Researcher: The target is 3-hydroxylacyl-ACP dehydratase from Guyparkeria: MPTDLTSLDGPAICKRLPHHGDVCQIERIVSADETRLVAETRAHQRDDNPLCVGGQLGAFAGVEMAGQSMALHLALQSNDNAPAGEGMITRASGLNPRVERLDELPGPLRITVTCEAHAGEMARYGFTLEHERAVILDGGLSVWLTNGI

The starting design is a 93-residue minibinder: GLPADVVILRVEGAKNPIYMFILIDNKAYFQSGGKDPIFLGKAEADDSAIEKIVEKASKLLDKYGVSEKDKKEFLEIVREVLKERVEELKALQ

The predicted pose of the binder on its target:
Amino acid sequence: MPTDLTSLDGPAICKRLPHHGDVCQIERIVSADETRLVAETRAHQRDDNPLCVGGQLGAFAGVEMAGQSMALHLALQSNDNAPAGEGMITRASGLNPRVERLDELPGPLRITVTCEAHAGEMARYGFTLEHERAVILDGGLSVWLTNGI
Amino acid sequence: GLPADVVILRVEGAKNPIYMFILIDNKAYFQSGGKDPIFLGKAEADDSAIEKIVEKASKLLDKYGVSEKDKKEFLEIVREVLKERVEELKALQ
Repeated sequence: MPTDLTSLDGPAICKRLPHHGDVCQIERIVSADETRLVAETRAHQRDDNPLCVGGQLGAFAGVEMAGQSMALHLALQSNDNAPAGEGMITRASGLNPRVERLDELPGPLRITVTCEAHAGEMARYGFTLEHERAVILDGGLSVWLTNGI
Repeated sequence: GLPADVVILRVEGAKNPIYMFILIDNKAYFQSGGKDPIFLGKAEADDSAIEKIVEKASKLLDKYGVSEKDKKEFLEIVREVLKERVEELKALQ
């Protein structure tokens, strides 16, 4: 991986995602290789997070954080121009939340996504969401690229 | 209970770019970003509720102006999730 990924700031990371700007949940890449990406965020603490309902961020917002981390990992594996404007359908399964809300958690969340299979327009990942080294949400992710480009 | 499943549709350039189908145990919900979840119905240990739940989700996606292509592809996966949950519910009987 020739780019120094750990030096990217939030806006630079968000340019690699299909939904630029306010919906971006990822703030830092801690590490990435061919099968795994570790990301970090404090977006759960932001009052202006677009996933908040009534000032609260539910645990399943963590699925979006994991999905964006997966999308980022897929984009970094591309050897051509990153797939732009992907309409993605993500299925998250086997979800085990250990908290009801994310907004109460002080300090950063760590997201780990691990590619388990990638064939054509389909990919499967496992993920964990951690707070202070404790897993607070985990599950599997499957993605299908809907735009066919 | 049974683990939760979520299906997320991300629509680039849409007014509400994120739509979720959420299944907790046998209860199905629809959520657009920033809004309260809407209850769609309960899955049963048979297929009787699947199309009713899918129909409600379809009408909500139409209300938000989601394209027919994205809606069809999303709902196919939602239907698969519900069919799998039906089998899981049968196994618990």

Where do they meet?

Modeller: The binder's first strand pairs with the target strand spanning Met88 to Leu95. Binder Ala4, Val6, Ile22 and Ile24 gather around target Phe60, while binder Arg10 and Glu84 form salt bridges with target Glu64 and Arg91, respectively. All structures and binding effects here are computed, not measured, and may be mistaken.

Researcher: What does E12H do?

Modeller: Predicted affinity is about the same. In this binder loop, Glu12 grazes target His19 and Glu86, while histidine rests against His19. The starting design remains the running best.

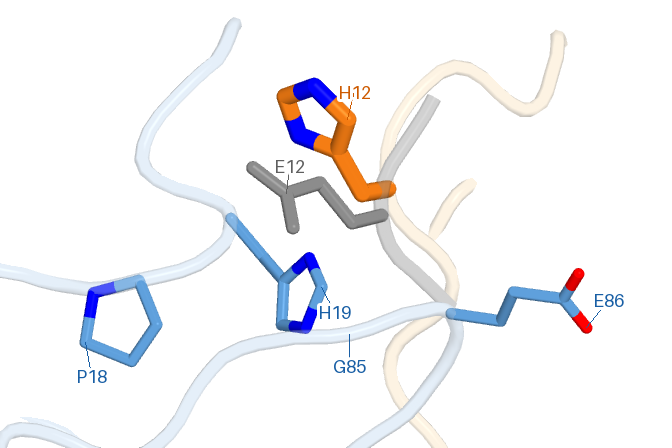
E12H, with the old side chain gray, the new one orange, and target Pro18, His19, Gly85 and Glu86 blue. These views use one predicted model apiece and draw its polar contacts as dashes; some don't hold up in repeat predictions, and the text doesn't count them.

Researcher: And D36M, in another loop?

Modeller: It is expected to make little difference. Methionine lies against target Val53, which aspartate hardly reaches, but that contact brings no clear benefit, so Asp36 stays.

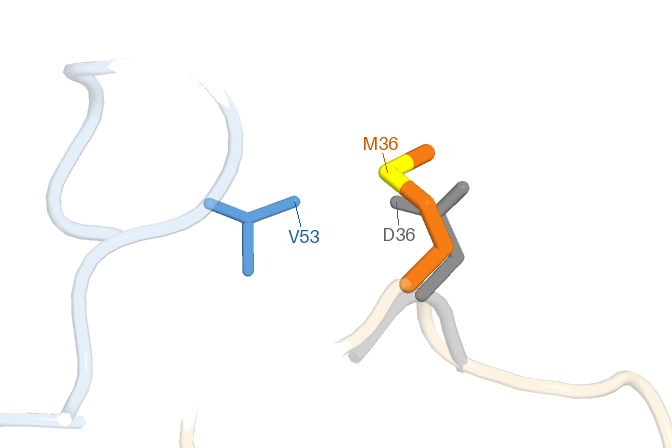
D36M beside target Val53.

Researcher: What about D5E, on the first strand?

Modeller: This design is predicted to bind more tightly and becomes the running best. Glutamate keeps aspartate's contact with target Ser93, adding a salt bridge to target Arg91 and a hydrogen bond to the target's Gly94 backbone. Its extra methylene probably brings the same charge within reach of those partners.

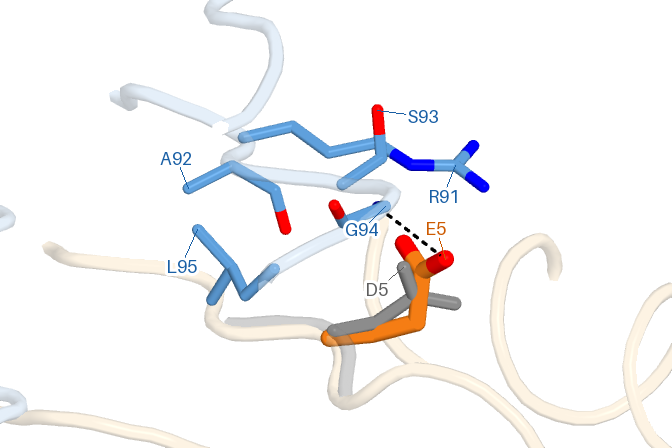
D5E with target Arg91, Ser93 and Gly94.

Researcher: How does I24H fare?

Modeller: The modelled complex is about as stable, so the swap is set aside. Isoleucine and histidine both meet target Phe60 from the binder's second strand, suggesting that this spot tolerates a polar ring.

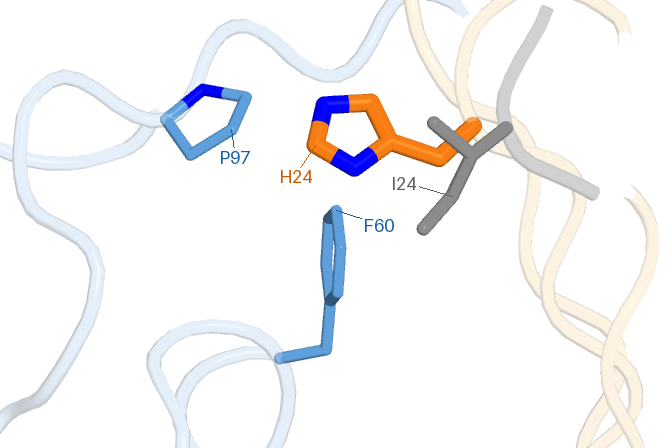
I24H near target Phe60 and Pro97.

Researcher: What happens with A4V/V7L/D36L?

Modeller: Affinity is expected to fall sharply, and none is kept. Binder Leu7 and Leu36 make fuller contact with target Arg91 and Val53, respectively. Val4 still touches target Phe60 and Leu95 but loses alanine's backbone hydrogen bond to Leu95. Binder Pro3, Ile24 and Ile77 also lose contacts. Branched valine may disturb the strand pairing, though the swaps cannot be judged separately.

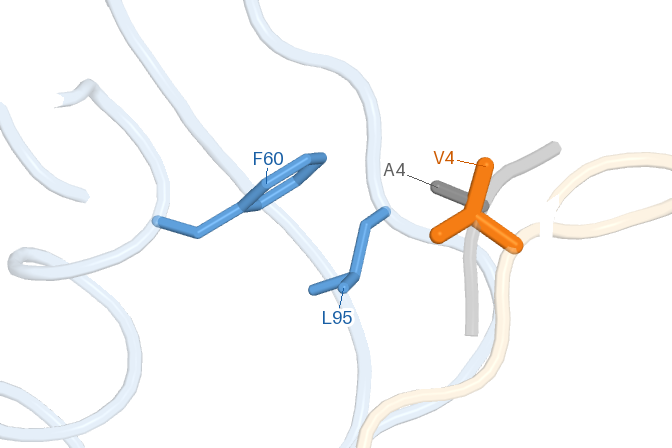
A4V with target Phe60 and Leu95.

Researcher: And D25G?

Modeller: It is neutral in the predictions and is left out. Neither aspartate nor glycine in this binder loop makes lasting contact with the target.

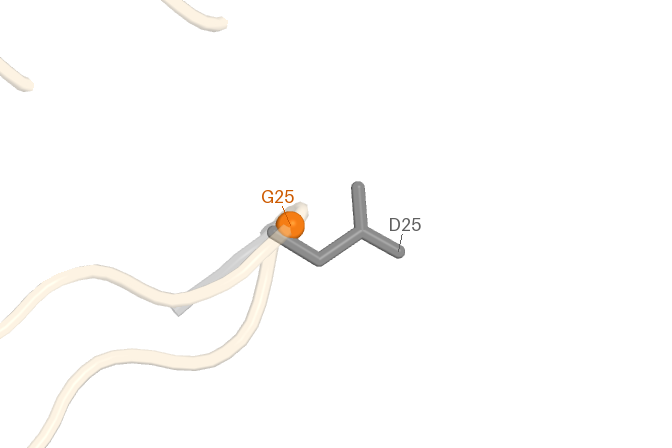
D25G, with no target residue near enough to draw.

Researcher: What does A4M do?

Modeller: It is predicted to destabilize the complex, so Ala4 stays. Methionine retains the backbone bond to target Leu95, but both it and binder Val6 lose contact with target Phe60. A small side chain seems to let this strand sit snugly.

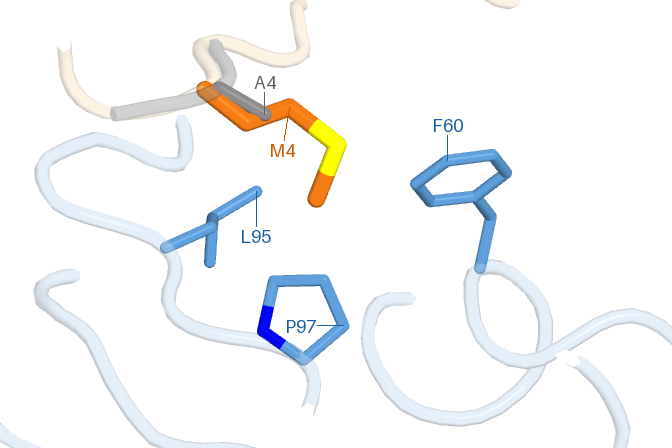
A4M with target Phe60, Leu95 and Pro97.

Researcher: How about E12M?

Modeller: Computed binding hardly changes, and the swap is dropped. In the running best, binder Glu12 touches target His19 and the similarly charged Glu86. Methionine instead meets target Pro18, with a backbone hydrogen bond to His19. Removing the possible repulsion apparently matters little.

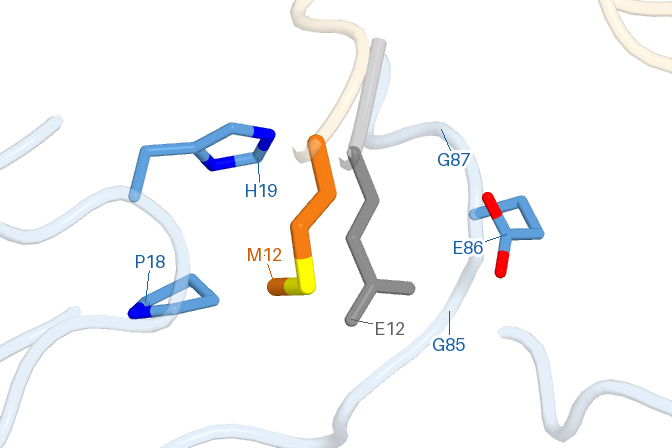
E12M near target Pro18, His19 and Glu86.

Researcher: And I18M, on the second strand?

Modeller: That design is predicted to bind more weakly, so Ile18 is retained. Both side chains touch target Glu64, but methionine trades target Val23 for Leu51. The stiffer, branched isoleucine may fit this spot better.

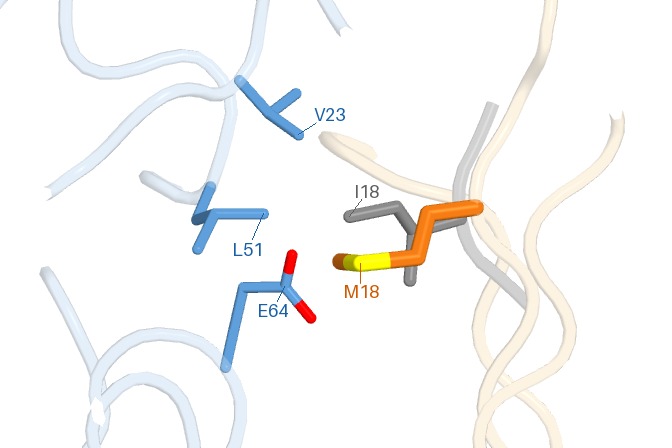
I18M among target Val23, Leu51 and Glu64.

Researcher: What comes of P3I/E5D/D70E?

Modeller: Together they are expected to hurt, and the running best stands. Binder Ile3 loses proline's contact with target Gly94, Asp5 gives up the bonds to target Arg91 and Gly94, and helical Glu70 only brushes target Met88. Binder Gly34 also loses its backbone bond to target Pro50, although Ile18 gains target Leu51. Undoing D5E probably contributes, but its share is not isolated.

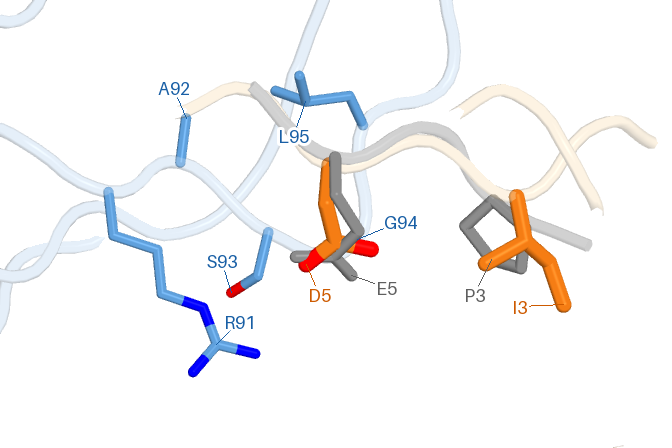
E5D and P3I beside target Arg91 through Leu95.

Researcher: What about reversing a charge with E73K?

Modeller: No real change in affinity is expected, so Glu73 stays. From the binder's second helix, lysine leans on target Ile89 and Trp144, whereas glutamate only skims Ile89. The added contacts don't explain the flat result.

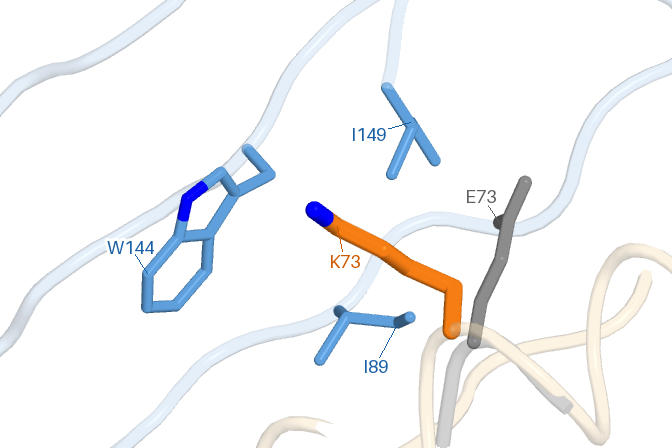
E73K with target Ile89, Trp144 and Ile149.

Researcher: And G33M?

Modeller: This swap is expected to enhance affinity and joins D5E in the running best. Glycine in this binder loop scarcely reaches target Pro50, while methionine nestles against target Val23, Pro50 and Leu51. Covering that nonpolar patch is the likely benefit.

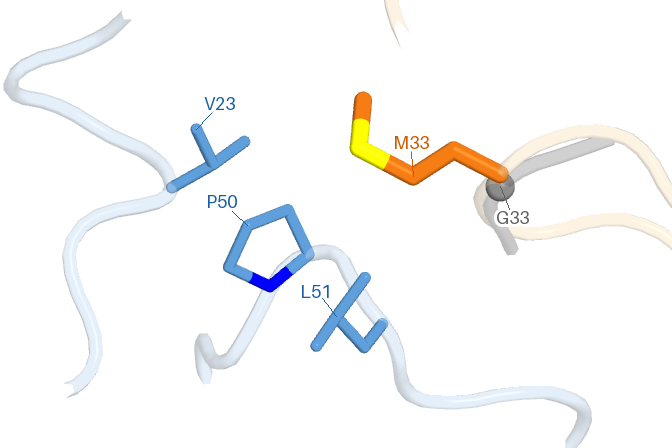
G33M with target Val23, Pro50 and Leu51.

Researcher: How does E5I/V7Y/L9N fare?

Modeller: It is predicted to bind far more weakly and is discarded. Binder Ile5, Tyr7 and Asn9 now make backbone bonds to target Ala92, Thr90 and Met88, previously the partners of binder Val6, Ile8 and Arg10. That suggests the strand slips by one residue. The Glu5 salt bridge disappears, as does binder Ala4's hold on target Phe60 and its backbone bond to Leu95. No single swap can be blamed.

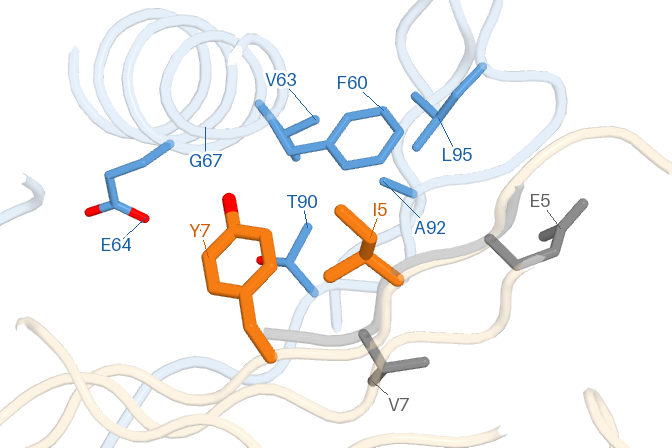
E5I and V7Y, with the old binder overlaid on the new pose, near target Phe60, Val63, Thr90, Ala92 and Leu95.

Researcher: What does F74L do?

Modeller: Predicted stability stays level, and Phe74 remains. Either residue on the binder's second helix only grazes target Ile89. Binder Glu5 loses its bond to target Gly94, and binder Ile77 its contact with target Arg91, at no evident cost.

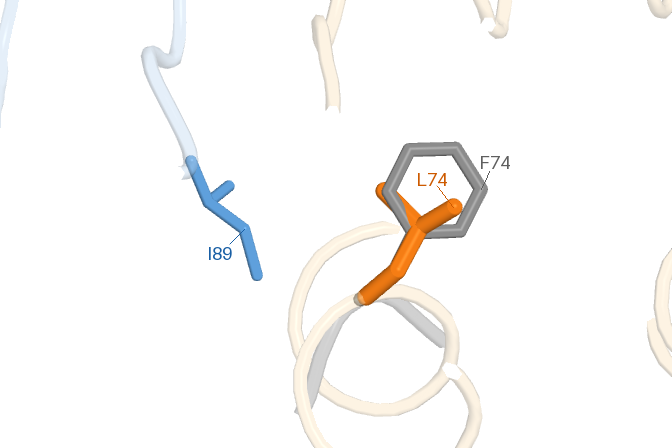
F74L beside target Ile89.

Researcher: And V7S?

Modeller: It is expected neither to help nor to hurt, so Val7 stays. Valine lightly touches target Ile89 and Thr90, and serine Thr90 and Arg91, so this first-strand side chain seems to contribute little. Binder Phe74 settles against target Ile89, while Glu5 again loses its bond to target Gly94.

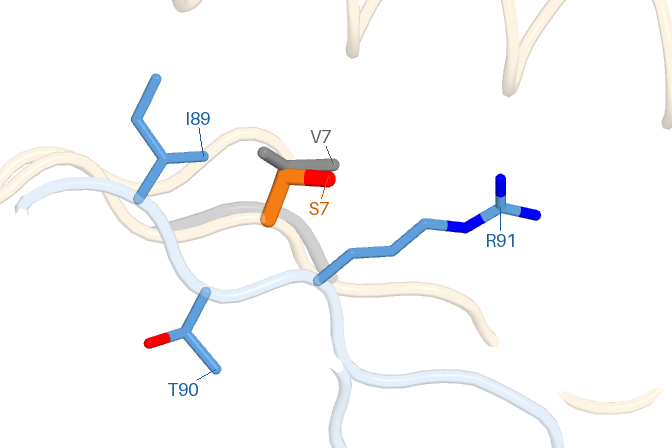
V7S near target Ile89, Thr90 and Arg91.

Researcher: What about R10H/E12D/I24H?

Modeller: The combination is predicted to stabilize the complex and becomes the running best. On the binder's first strand, His10 replaces arginine's salt bridge to target Glu64 with a hydrogen bond and close packing. It keeps the backbone bond to target Met88 but sheds arginine's other contacts. Binder Asp12 stays peripheral, and His24 still meets target Phe60. I24H alone is neutral in an earlier design, but these contacts neither explain the gain nor assign it to one swap.

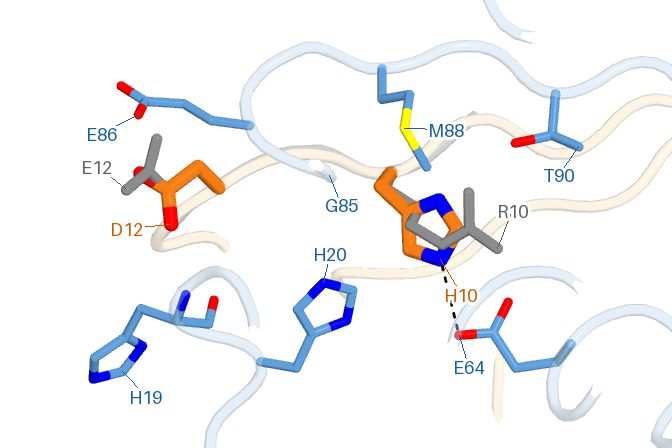
R10H and E12D with target His19, Glu64, Glu86, Met88 and Thr90.

Researcher: Which design is best overall?

Modeller: The one carrying D5E/R10H/E12D/I24H/G33M, which is predicted to bind far more tightly than the start and has a confidently modelled interface: GLPAEVVILHVDGAKNPIYMFILHDNKAYFQSMGKDPIFLGKAEADDSAIEKIVEKASKLLDKYGVSEKDKKEFLEIVREVLKERVEELKALQ

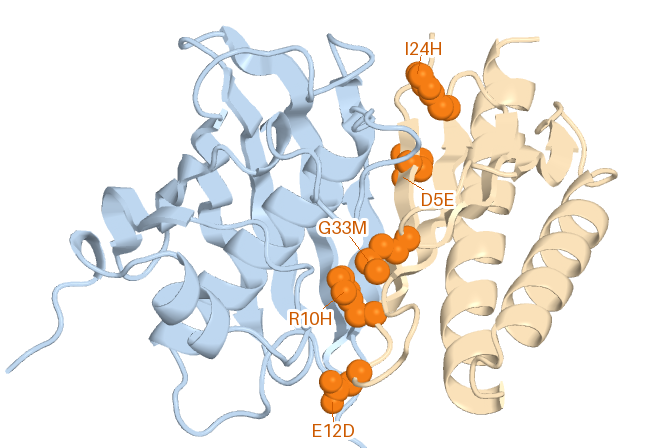
The final complex, with the target pale blue, the binder pale orange and side chains that differ from the start as orange spheres.

Researcher: So what does this target want from a binder?

Modeller: The predictions favor a strand held in register, with binder positions 4, 6, 8 and 10 making backbone bonds to target Leu95, Ala92, Thr90 and Met88. They prefer small alanine at 4 and the reach of glutamate at 5, which joins binder Glu80 and Glu84 around target Arg91. Histidine at 10 suits target Glu64, at least alongside its companion swaps.

The favored design also covers target Phe60 and Val63 with nonpolar binder Val6, Ile8 and Ile22, and the patch around target Val23 with branched Ile18 and a long, hydrophobic Met33. Extra contact from binder positions 12, 36 or 73 alone offers little predicted benefit. The predictions argue against bulk at 4, the shorter aspartate at 5, methionine at 18, and combinations of strand swaps that shift the pairing.